# Fitting a nanobody to a PEGA domain-containing protein

A protein surface built largely from β-strands poses a problem of both shape and solvation. A binder must fit a fairly rigid backbone, and any polar group it buries needs a partner to replace the water it loses. Here the surface belongs to a PEGA domain-containing protein from Brevundimonas, and the binder is a nanobody.

Target sequence: MIVVYDQQGRIQYTVDDPYPPELEETYSALEAEQADFNYHDEPQADVIGCYVDMVGRVVTPRPEMDVAVTGATLSNLPAGATVAVDSVFVVEDAPLAVTLEAVDAGAYSVRVSKWPYLDFETTMELTP

Starting nanobody: QVQLAESGGGLVQAGGSLRLSCAASGRDSNIDEHGWFRQAPGKERDFVAGINVFLRIKYYADSVKGRFTITRDNYKNTLYLQMDSLKPEDTAVYYCKGGRLFSGGGEGYPVWGQGTLVTVSS

All structures and binding outcomes described here are computed predictions, not measurements. Residues are numbered sequentially along each chain, without an antibody numbering scheme, and belong to the nanobody unless marked as the target's. Each variant is compared with the reference, the best design so far. The first reference is the starting nanobody, which cannot be placed reliably on the target.

## CDR1 and the target backbone

E33Q, in CDR1, is predicted to improve binding. The nanobody now takes up a defined position, with Q33 resting against target V90 and hydrogen bonding to its backbone. Glutamine keeps the shape of glutamate but drops the charge and adds a hydrogen bond donor, which plausibly makes it easier to bury here. This variant becomes the reference.

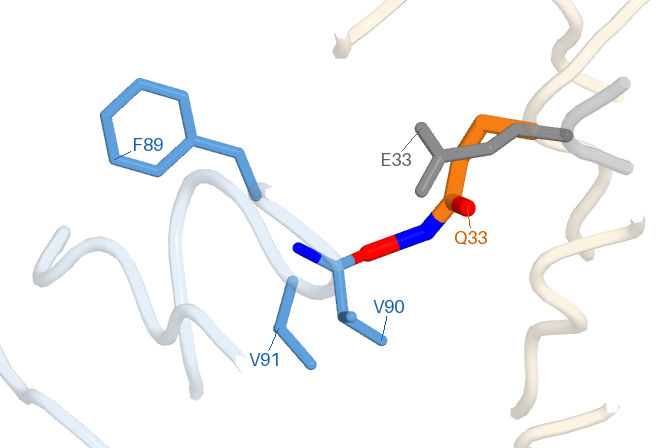
E33Q, with the old side chain in gray, the new one in orange and target F89, V90 and V91 in blue. Only one of the repeated predictions is pictured each time, with dashes for its possible hydrogen bonds; the discussion ignores those that don't recur across predictions.

## Position 59 in CDR2

Y59R is predicted to impair binding severely. In the reference, Y59 lies against target V90 and V91 and hydrogen bonds to the backbone of target V90. With arginine, no reliable binding mode remains, probably because a charged group is costly to bury among valines.

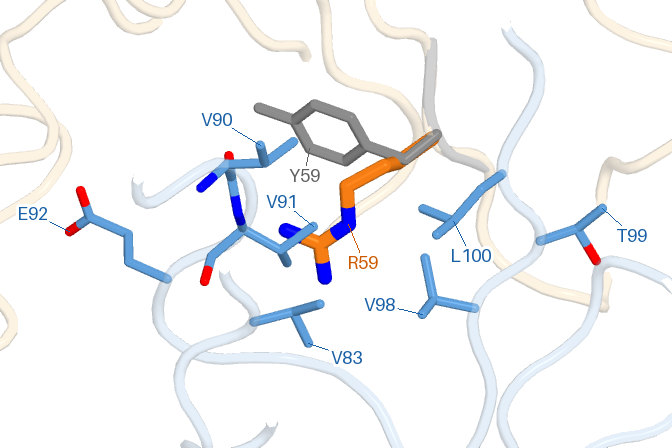
Y59R, overlaid on the earlier design's pose, near target V90, V91, E92 and V98.

The pair Y59H + F102M is predicted to diminish binding. It replaces both the tyrosine and a CDR3 phenylalanine that only grazes target F89, and the nanobody's placement again becomes uncertain. The smaller, polar histidine may cover the valines poorly, but the two mutations cannot be judged separately. Neither is kept.

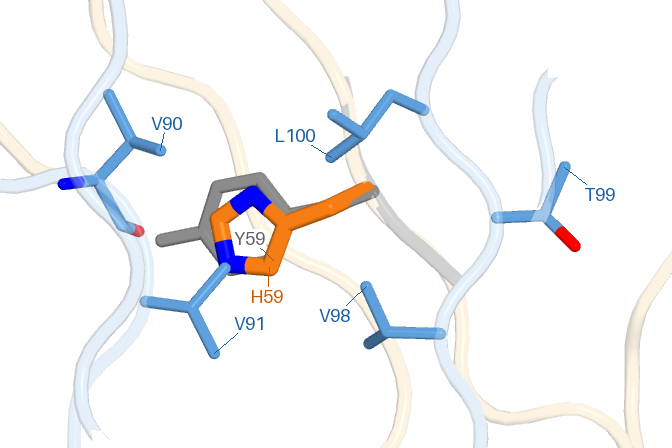
Y59H beside target V90, V91, V98 and L100.

Y59M is predicted to boost binding greatly. Methionine gives up the tyrosine's hydrogen bond and packing with target V90, keeps target V91, and reaches target V83, F89, V98 and L100. Its neighbors adjust: Q33 and N52 shift their packing from target V90 to target F89, and framework residue F47 meets target V91.

A flexible, nonpolar side chain apparently fits this hydrophobic cluster better than a rigid ring or a charged group, well enough to outweigh a lost hydrogen bond. The reference now carries E33Q + Y59M.

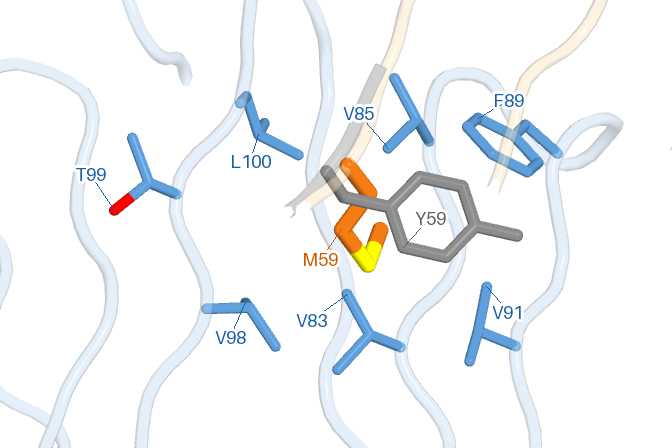
Y59M among target V83, F89, V91, V98 and L100.

## Along CDR2

Together, L55I + K58I are predicted to improve binding. I55 retains the leucine's contacts with target V85 and D86 but loses target V88, while position 58 keeps its backbone hydrogen bond to the backbone of target E101. Elsewhere, F102 leaves target V90. These contacts do not explain the gain. The β-branched isoleucines may favor an extended backbone, though neither can be credited alone. Both join the reference.

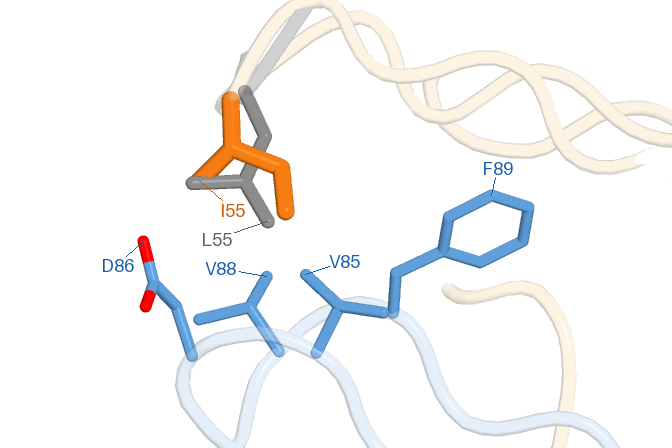
L55I near target V85, D86, V88 and F89.

N52S + I58P is predicted to diminish binding sharply. In the reference, N52 sits against target F89 and I58 pairs with the backbone of target E101, whereas the variant has no dependable placement. Proline lacks an amide hydrogen and commonly disrupts strand pairing, but shortening residue 52 could also contribute. The reference stands.

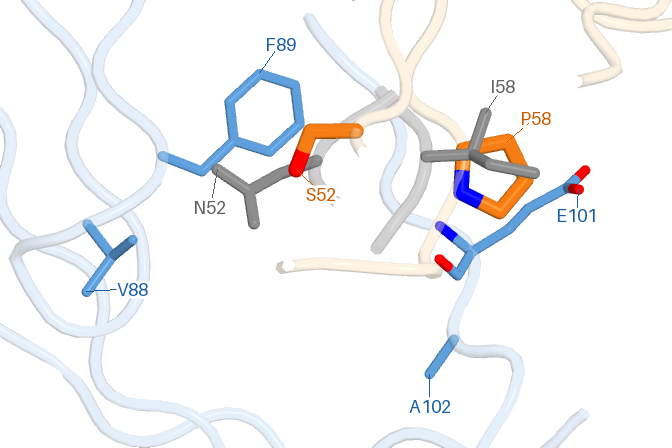
N52S + I58P, overlaid on the earlier design's pose, with target V88, F89, E101 and A102.

I57L leaves predicted binding about the same. Leucine preserves the isoleucine's contacts with target F89, A102 and Y108 and adds target V85 and L100. However, M59 loses target V83, and Y60 no longer lies against target E101. The gains and losses may cancel, and I57 is retained.

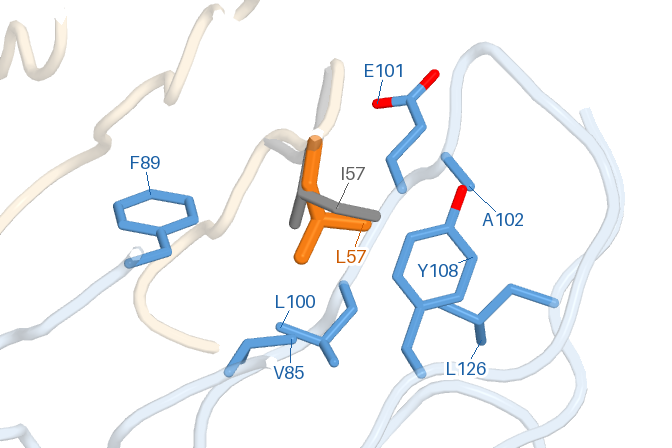
I57L among target V85, F89, L100, A102 and Y108.

## The CDR3 loop

S103Y + G105Y is predicted to make little difference to binding. The marginal contact between S103 and target E92 disappears, and Y105 only brushes target S87, where glycine had no lasting partner. Neither ring appears to bury enough surface to matter, and the pair is set aside.

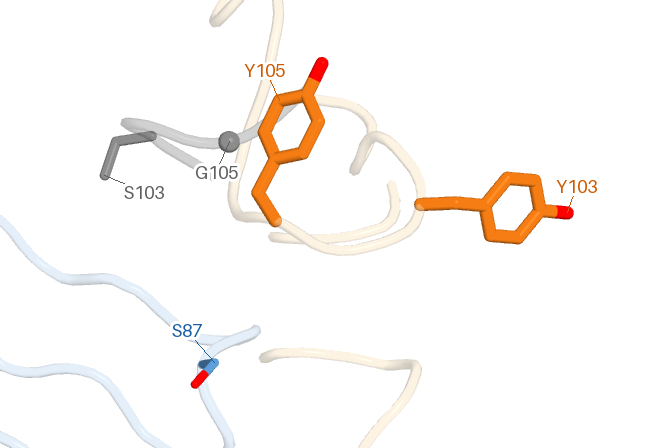
S103Y + G105Y near target S87, with the old binder overlaid on the new pose.

With S103Y alone, predicted binding is essentially unchanged. The tyrosine again finds nothing to replace the serine's fleeting touch on target E92. This suggests that the preceding pair did not conceal a gain offset by a loss.

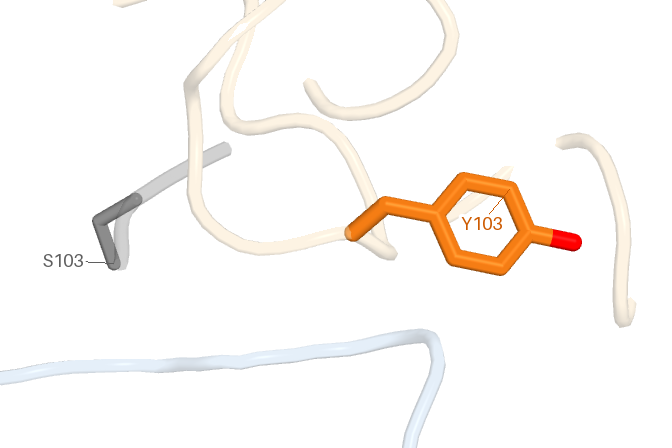
S103Y, with the old binder overlaid on the new pose and no target residue close enough to draw.

F102Y is predicted neither to improve nor to impair binding appreciably. F102 has no persistent target contact in the current reference, and adding a hydroxyl group creates none. Phenylalanine stays.

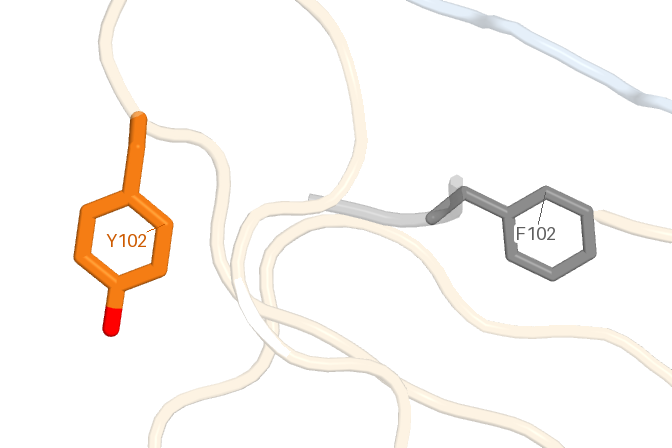
F102Y, with the old binder superimposed on the new pose and no target residue within drawing range.

## Position 52 in CDR2

N52L is predicted to impair binding greatly. Asparagine rests against target F89, but with leucine the complex cannot be modelled with confidence. An aromatic neighbor might seem to invite a nonpolar residue, yet the flat, polar amide may fit the space better or help hold the loop in shape. This single mutation shows that position 52 is sensitive in its own right, and N52 remains.

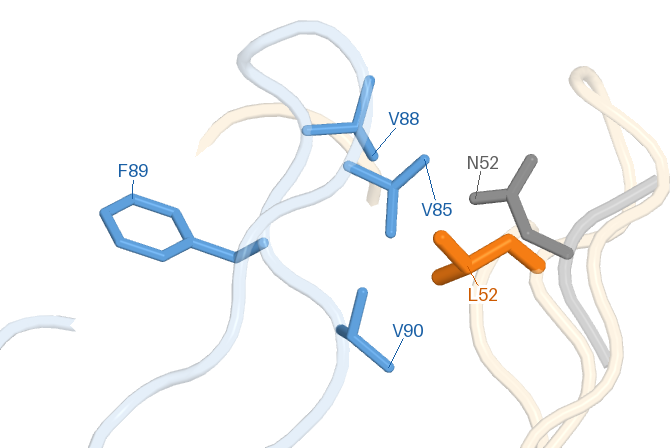
N52L beside target V85, V88, F89 and V90.

## The middle of CDR3

S103M has no appreciable effect on predicted binding. The serine's slight contact with target E92 is lost, and methionine makes no stable contact of its own. Unlike M59, it seems to have no hydrophobic cluster within reach.

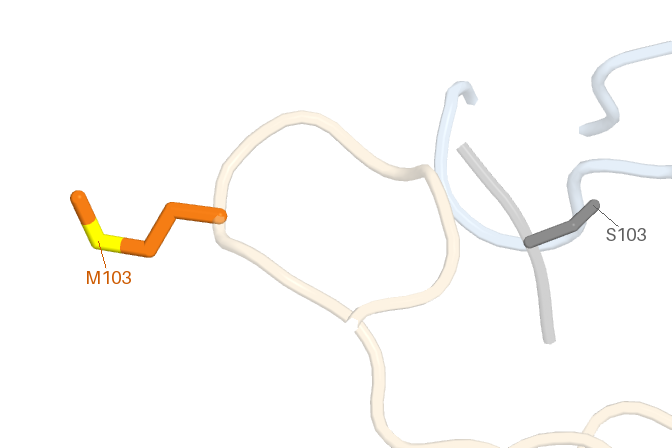
S103M, with the old binder overlaid on the new pose and no target residue near enough to show.

G104Y is predicted to leave binding much as it was. Neither glycine nor tyrosine engages the target steadily, consistent with this stretch of CDR3 lying outside the main interface. Neither S103M nor G104Y is carried forward.

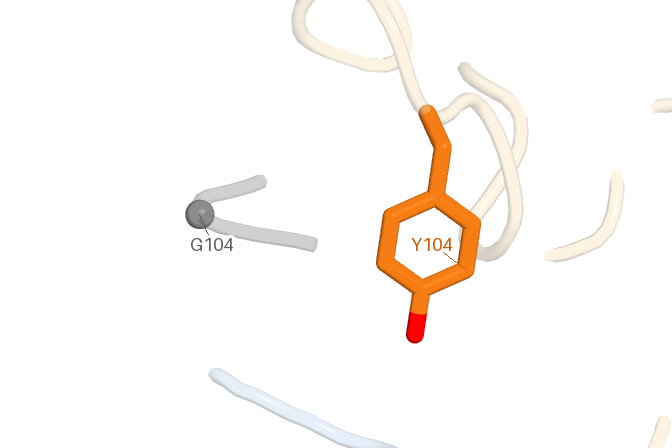
G104Y, with the old binder superimposed on the new pose and no target residue close enough to appear.

## The base and tip of CDR2

For G50S, predicted binding stays about level. Glycine scarcely reaches target F89, whereas serine settles against it, and I55 gains contact with the same ring. The added packing may be offset by the cost of burying a hydroxyl group. The reference keeps G50.

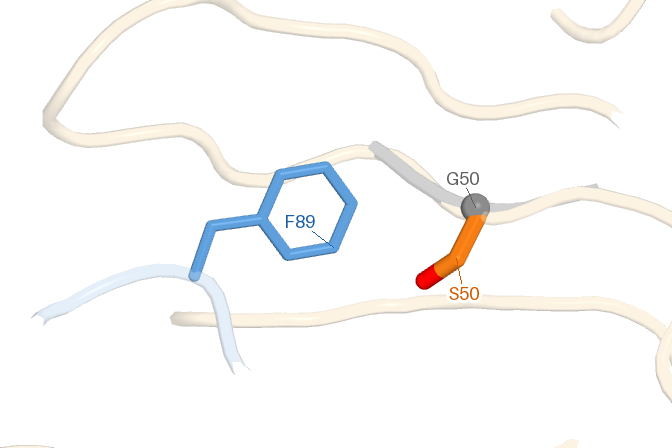
G50S next to target F89.

R56I is predicted to diminish binding. Isoleucine preserves the backbone hydrogen bond and packing with target V103, but loses the arginine's packing and salt bridge with target D104. A new contact between I57 and target V85 evidently does not compensate. The charge pair therefore appears useful, and R56 stays.

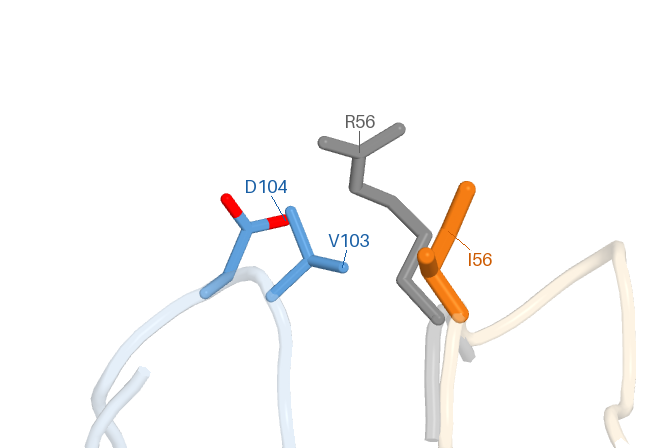
R56I beside target V103 and D104.

The combination G50L + I58V is predicted to impair binding. L50 presses against target F89, which glycine hardly reached, and I55 also meets that ring. V58 keeps the backbone bond to target E101, but A61 loses contact with target P95. Extra bulk at position 50 may nudge the framework away, although a cost from the smaller valine cannot be excluded. Neither mutation is adopted.

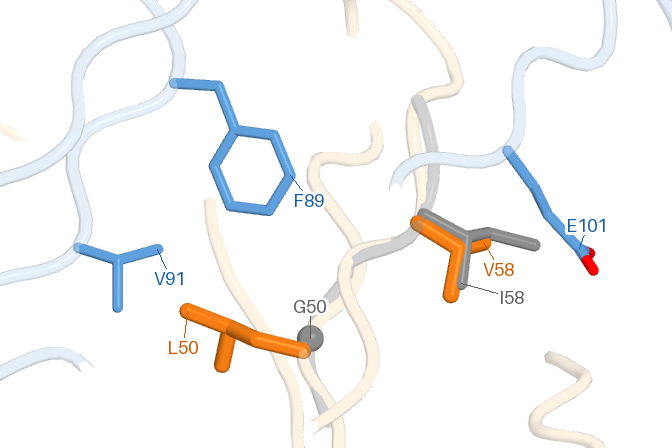
G50L + I58V with target F89, V91 and E101.

## The interface as a whole

The best design carries E33Q + L55I + K58I + Y59M. It has a confidently modelled interface and is predicted to bind far better than the starting nanobody.

Final sequence: QVQLAESGGGLVQAGGSLRLSCAASGRDSNIDQHGWFRQAPGKERDFVAGINVFIRIIMYADSVKGRFTITRDNYKNTLYLQMDSLKPEDTAVYYCKGGRLFSGGGEGYPVWGQGTLVTVSS

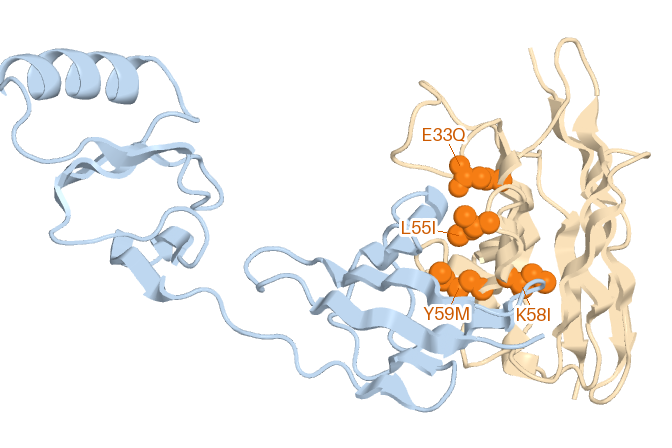
The final complex, with the target in pale blue, the nanobody in pale orange and side chains that differ from the start as orange spheres.

The predictions favor a binder that lays CDR2 and the adjoining framework alongside a target strand and the loop that follows it. The backbones of R56, I58, Y60 and D62 hydrogen bond to those of target V103, E101, T99 and A97, respectively. F47, A61 and K65 extend the contact over target V91, P95 and T99.

Among side chains, the predictions favor flexible, nonpolar methionine at 59 for the cluster around target F89 and L100, with isoleucine or leucine at 57. They also favor asparagine at 52, arginine at 56 opposite target D104, and glutamine over glutamate at 33. Isoleucines at 55 and 58 are supported as a pair.

The changes to avoid are arginine at 59, leucine at 52 and loss of the salt bridge at 56. Histidine at 59, serine at 52, proline at 58 and leucine at 50 are suspect, though each was seen only alongside another mutation. Larger side chains at CDR3 positions 102 to 105 bring no predicted benefit, probably because they lie too far from the target to add useful contact.